# Editing a minibinder against an Alistipes acyl carrier protein

The starting design was a 66-residue minibinder that laid three helices against its target, an acyl carrier protein from Alistipes.

Target sequence: MFSKEQTVEKLTELLAGEFEVDAAEIAPESSLKDTFGLDSLDLVDVVVLIHQNFGIKLQGPDFAGIKTFGEFCNLIIAKLDEPKA

Starting design: SMSAADYEKYRVLLYAALRGVVEHGEPGLIDAIRFVYDIKDRYPDDDVRDLVRNTRRELRRDLAAQ

The predicted pose of the binder on its target:
């Protein structure tokens, strides 16, 4: 099981690589829209990427209210903490 | 791995689903995600990831040409 810090590091690497962003520009306050250039269409790629790397099945409503990298990390951390088979 | 025939079939279907995201917002996103999970259950992860990435890029190129 990854620590919260390891999860953030992994997400930084994955999103930086997928969306071609300099990892040095990624911080908890970074806007998903402004820093990563993400729109609703890109969320489908994010869903696939997260499922492949964490086994988490994100749904459309999970993204409601998520605007920053830190908020997205908290979503993934919360999903990993869920007691689940 | 995903056959060339299956790839082309799902590329066409996925392109339509991704158009739904653009045209309908969150309801379209919900439907597209459901579709993607269905194909993820049947095909290798790398094939599905490539399909989704390439199809999204194709649609984005088409929209940018408008």
């Amino acid at each position: 099981m990854f620590s919260k810090e390891q999860t953030v590091e992994k997400l930084t690497e994955l999103l930086a690589g997928e969306f071609e962003v300099d990892a040095a520009e990624i911080a908890p306050e970074s806007s998903l829209k402004d820093t990563f250039g993400l729109d609703s269409l890109d969320l489908v790629d994010v869903v696939v990427l997260i499922h492949q790397n964490f086994g988490i099945k994100l749904q459309g409503p999970d993204f409601a209210g998520i605007k920053t990298f830190g908020e997205f990390c908290n979503l993934i951390i919360a999903k990993l903490d869920e007691p689940k088979a | 791995s995903m056959s060339a025939a299956d790839y082309e079939k799902y590329r066409v279907l996925l392109y339509a689903a991704l158009r739904g995201v653009v045209e309908h917002g969150e309801p379209g996103l919900i439907d597209a995600i459901r579709f993607v999970y269905d194909i993820k259950d049947r095909y290798p992860d790398d094939d599905v990831r490539d399909l989704v990435r390439n199809t999204r890029r194709e649609l984005r190129r088409d929209l940018a040409a408008q």

Helix 1 rested on target S40, L41 and V44, while helix 2 covered target L43, V47 and a nearby loop. Helix 3 presented arginines to the target's acidic E18, D39, D42 and D45.

All structures and outcomes here were computed, and none was measured. Each round edited the parent sequence, the best design so far, and edits were carried forward only when the variant improved on it. Residues belong to the binder unless assigned to the target.

## Round 1: E26G, Y37L, R49K

E26G, Y37L and R49K together seemed to diminish predicted affinity. Position 26 had hardly met the target, but L37 gave up tyrosine's hydrogen bond to the backbone of target L58. Both positions 49 and 53 lost their salt bridges to target E18. These polar losses plausibly contributed.

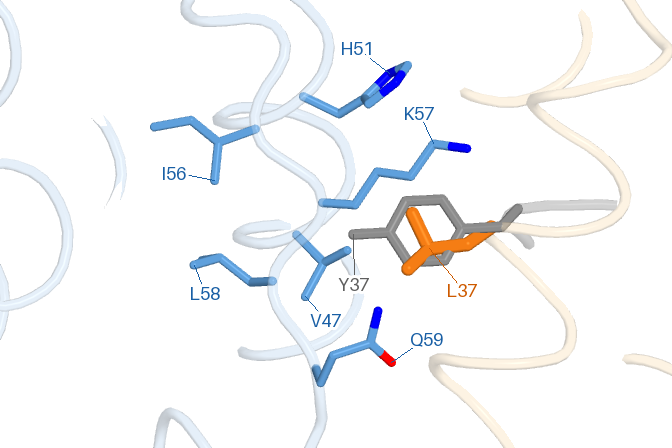
Y37L is shown near target V47, H51, K57 and L58, with the old side chain gray, the new one orange and target residues blue. These views use one predicted model apiece and draw its polar contacts as dashes; the text follows the consensus of the predictions, so the two can differ.

## Round 2: V52L

Judged against the parent sequence, the V52L variant's modelled hold was neither firmer nor looser. The longer leucine kept target V44 and D45 and reached target V48, but extra contact brought no clear benefit.

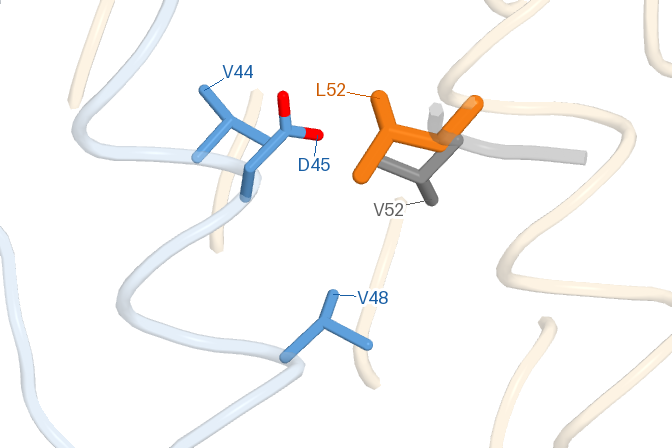
V52L is shown beside target V44, D45 and V48.

## Round 3: V21I, R49A

Following V21I and R49A, the complex showed improved predicted binding. I21 lay against target S40 and L41, as valine had. A49 surrendered a salt bridge to target E18, perhaps affordably because R53 still supplied one. The contacts did not explain the gain, and both edits entered the parent sequence.

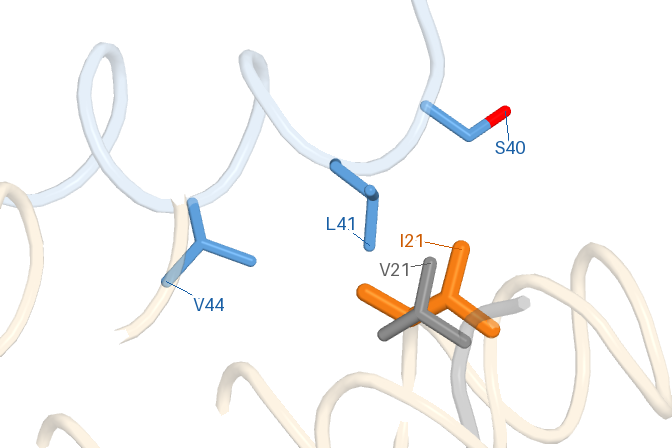
V21I is shown beside target S40, L41 and V44.

## Round 4: R56K

According to the structural model, R56K increased binding to the target. Lysine preserved arginine's salt bridges to target D42 and D45 and its contact with target L41. Its smaller charged group may have fitted this acidic patch more comfortably. The edit was kept.

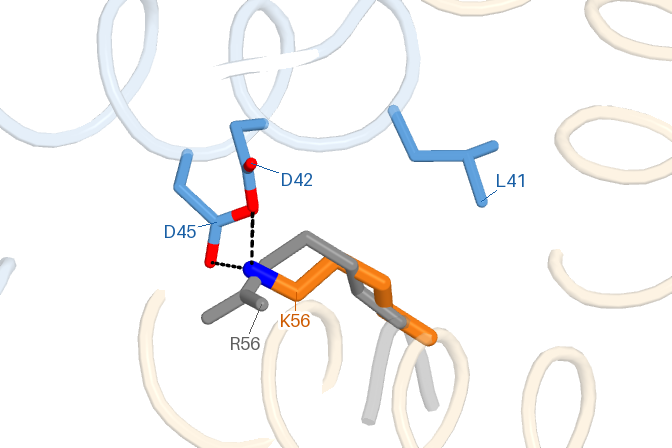
R56K is shown with target L41, D42 and D45.

## Round 5: I21M, R53H

With I21M and R53H, the predicted grip loosened sharply. Methionine retained target S40 and L41, but histidine, shorter and mostly uncharged, lost the salt bridge to target E18. With R49 already gone, leaving that acid unpaired may have been costly, though I21M could have shared the blame.

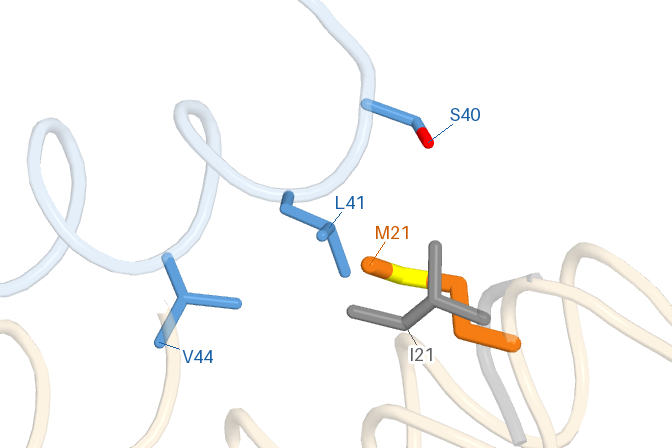
I21M is shown near target S40, L41 and V44.

## Round 6: Y7F

Y7F seemed to leave computed affinity intact. Neither ring made lasting contact with the target from this helix 1 position, so the hydroxyl probably mattered little to the interface.

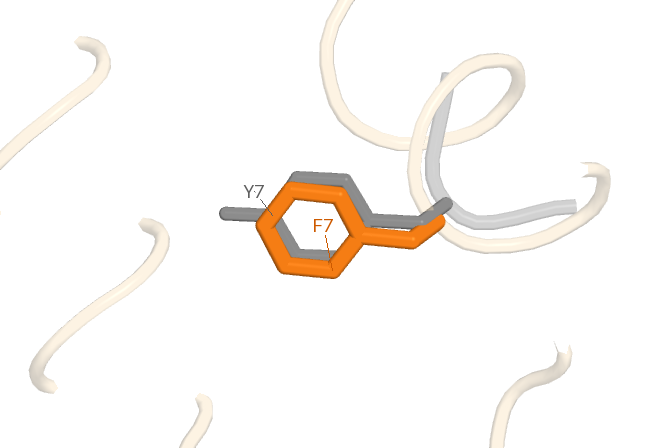
Y7F is shown with no target residue close enough to draw.

## Round 7: V22K, I33L, D41I

Compared with the parent sequence, the variant carrying V22K, I33L and D41I had a looser predicted hold. K22 brought a charge beside hydrophobic target L41, and I41 forfeited a salt bridge to target K57. Either could have hurt, as could the altered branching of L33, although it added contact with target V44.

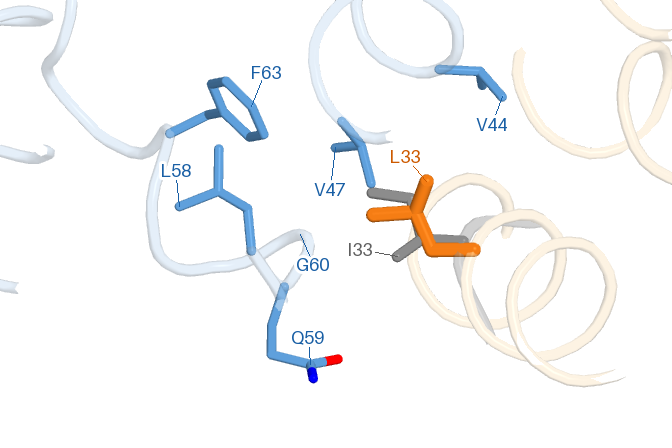
I33L is shown among target V44, V47, Q59 and F63.

## Round 8: L29F, A49Y

After L29F and A49Y, the complex showed severely impaired binding in the model. F29 additionally reached target V44 and F63, and Y49 hydrogen-bonded to target E18. However, V52 came away from target V44 and D45, suggesting that the added bulk disturbed existing packing.

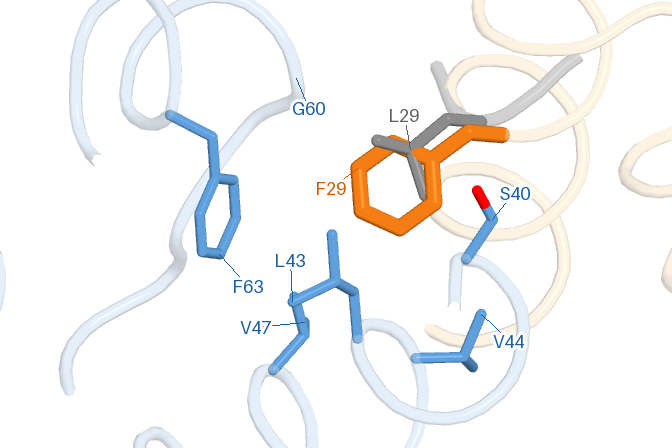
L29F is shown among target L43, V44, G60 and F63.

## Round 9: D6E, Y37N, K40L

The model indicated that D6E, Y37N and K40L increased binding. Position 6 remained off the interface. N37 shed tyrosine's contacts with target V47 and H51, kept the backbone hydrogen bond to target L58, and added a bond to target Q59. L40 touched target V48 as well as H51, plausibly suiting that partly nonpolar surface better than lysine.

Nearby, I33 reached target F63 and V36 met target V44, as though helix 2 had settled closer. No edit could be credited alone, and all three were carried forward.

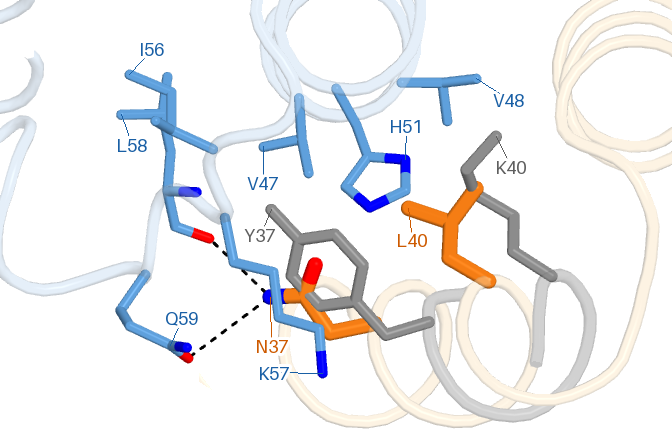
Y37N and K40L are shown with target V48, H51, K57, L58 and Q59.

## Round 10: I21V

The computed grip of the I21V variant neither tightened nor loosened. Both branched side chains covered target S40 and L41, and I21 stayed. This reversal hinted that R49A had mattered more in round 3, although the surrounding sequence had since changed.

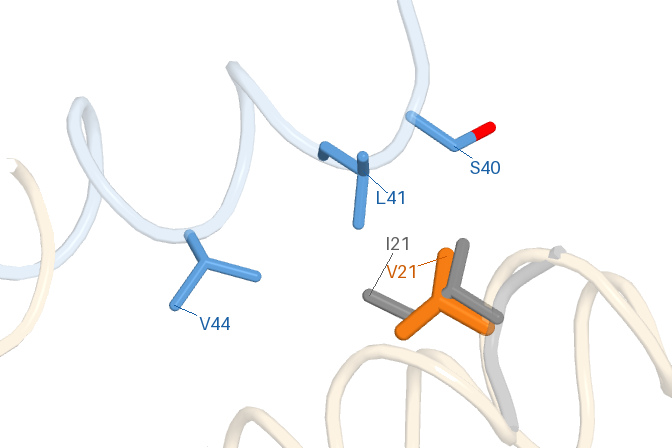
I21V is shown beside target S40, L41 and V44.

## Round 11: A49V, L59Y

A49V and L59Y appeared to leave predicted affinity about the same. V49 settled against target V48, which alanine had only grazed, and Y59 retained target L41. L18 lost target V44, possibly offsetting any gain.

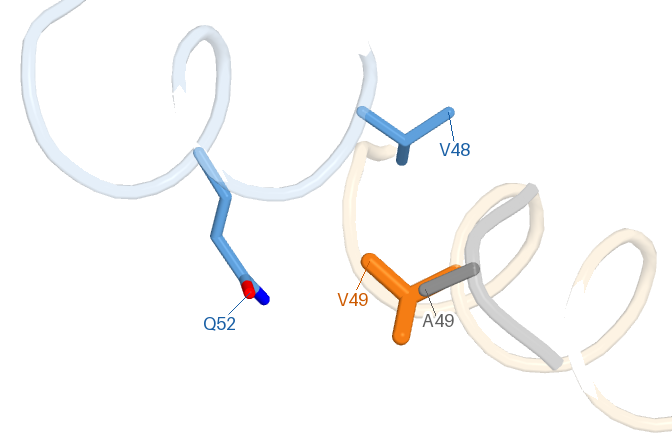
A49V is shown near target V48 and Q52.

## Round 12: I33Y

Against the parent sequence, the I33Y variant's modelled hold was far looser. Tyrosine touched more of the target and hydrogen-bonded to the backbone of target L43, but V36 lost target V44. The large, polar-tipped ring probably crowded the site by target V47 and F63 where isoleucine had fitted.

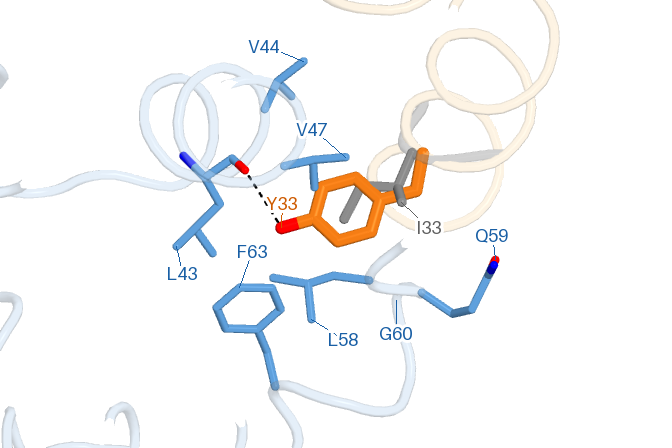
I33Y is shown among target L43, V44, V47 and F63.

## Round 13: N37Q

Following N37Q, predicted binding was essentially unchanged. The longer amide exchanged a hydrogen bond to target Q59 for contact with target V47. It kept the bond to the backbone of target L58, apparently this position's more useful job.

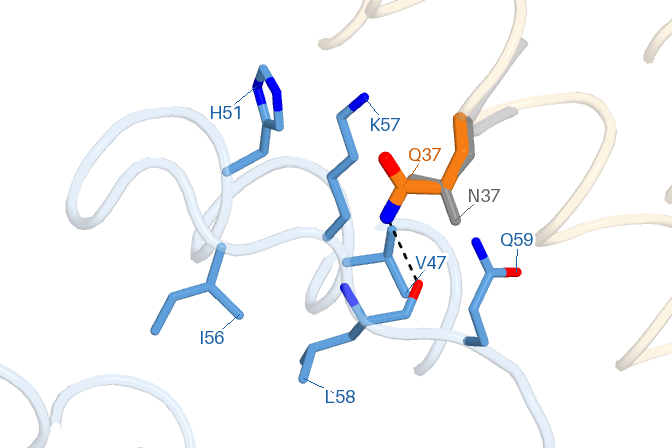
N37Q is shown with target V47, K57, L58 and Q59.

## Round 14: L59F

According to the model, L59F left binding largely unaffected. Phenylalanine leaned on target L41 just as leucine and tyrosine had, suggesting that this spot accepted several large side chains.

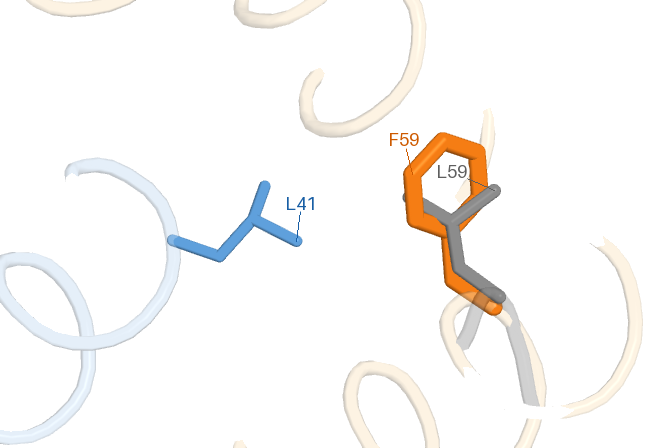
L59F is shown beside target L41.

## Round 15: I33S, D45T

With I33S and D45T, the expected grip loosened. Serine gained a hydrogen bond to the backbone of target G60 but abandoned the hydrophobic target V47 and F63. T45 still touched target Q52, without aspartate's hydrogen bonds to target H51 and Q52. Either loss could have explained the decline.

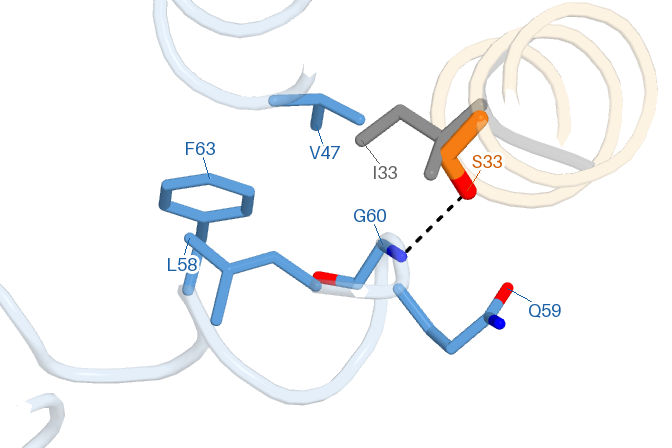
I33S is shown near target V47, Q59, G60 and F63.

## Round 16: L29W, D45H, V52Y

L29W, D45H and V52Y seemed to diminish predicted affinity greatly. W29 hydrogen-bonded to target S40, and Y52 to target L41 and D45. Yet H45 lost the bonds to target H51 and Q52, and L18 left target L41 and V44. The large rings may have pushed helix 1 out of place.

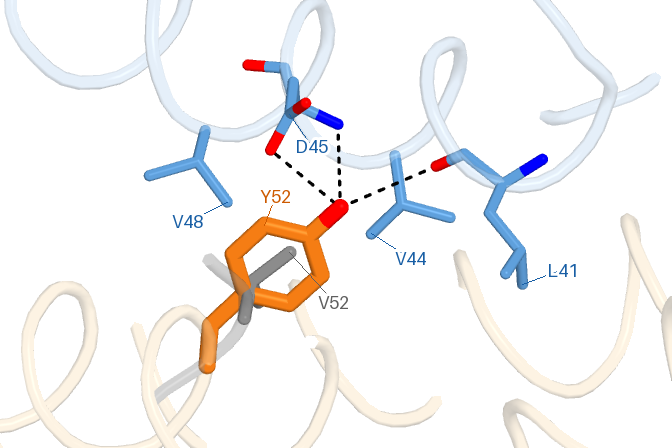
V52Y is shown with target L41, V44, D45 and V48.

## Round 17: I21H, V36I, R53N

Judged against the parent sequence, the variant with I21H, V36I and R53N had a looser computed hold. H21 traded contact with target L41 for a hydrogen bond to target S40, while I36 stayed on target V44. N53 lost the salt bridge to target E18, echoing round 5, though again the effect was not isolated.

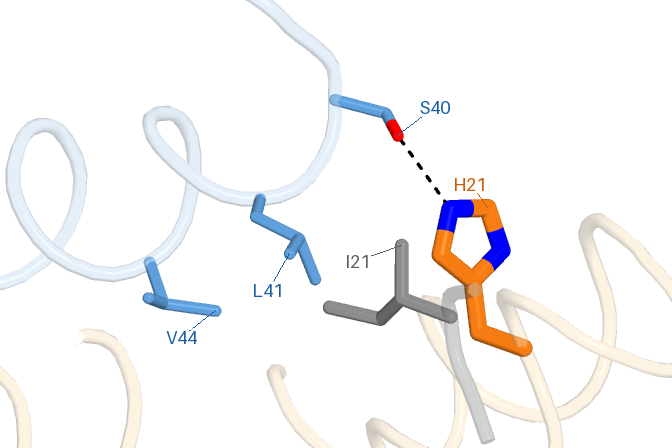
I21H is shown near target S40, L41 and V44.

## Round 18: V36F, D45V, R60V

Following V36F, D45V and R60V, predicted binding was badly impaired. F36 still met target V44, but V52 no longer did. V45 could not keep the hydrogen bonds to target H51 and Q52, and V60 lost the salt bridges to target D39 and D42. Crowding and the loss of polar partners may both have contributed.

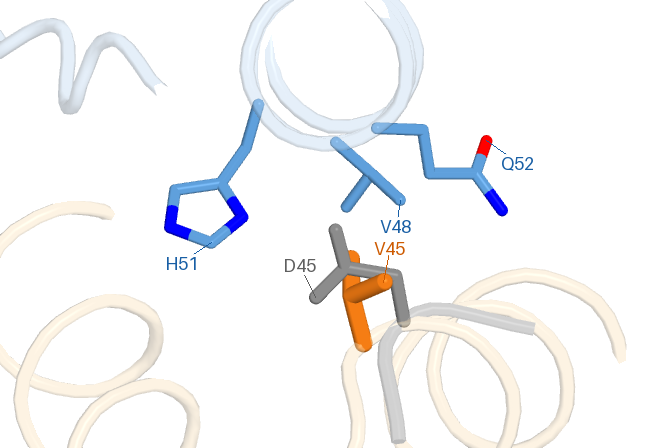
D45V is shown near target V48, H51 and Q52.

## The final design

The best design emerged from round 9 and carried D6E, V21I, Y37N, K40L, R49A and R56K. It was predicted to bind far better than the start, and its interface was modelled with confidence.

Final sequence: SMSAAEYEKYRVLLYAALRGIVEHGEPGLIDAIRFVNDILDRYPDDDVADLVRNTKRELRRDLAAQ

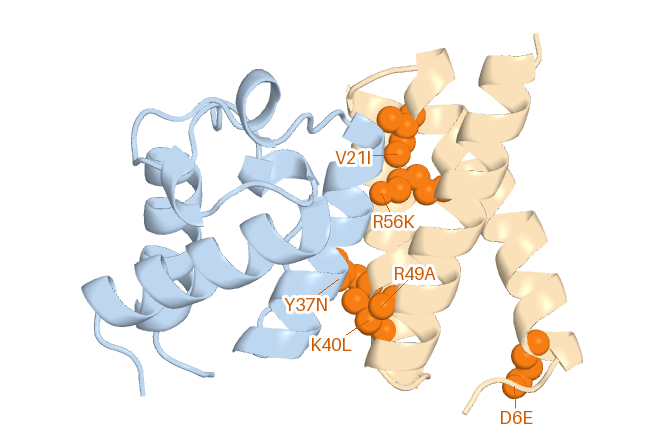
The final complex is shown with the target pale blue, the binder pale orange and side chains that differ from the start as orange spheres.

## What this target wants from a binder

The predictions favored moderately sized aliphatic side chains at binder positions 18, 21, 29, 33, 36, 40 and 52, covering the hydrophobic surface around target L41, L43, V44, V47, V48 and F63. Isoleucine fared best at 33, alanine sufficed at 49, and 59 tolerated aromatic rings.

Around that core, they favored positive side chains facing the target's acids: R53 for target E18, K56 for target D42 and D45, and R60 for target D39 and D42. An amide at 37 suited the backbone of target L58, binder D41 paired with target K57, and binder D45 bonded to target H51 and Q52.

They disfavored variants that removed these polar pairings or placed aromatic rings at 29, 33, 36 or 52, although most of that evidence came from combined edits. New contacts were generally not worth disturbing the packing already in place.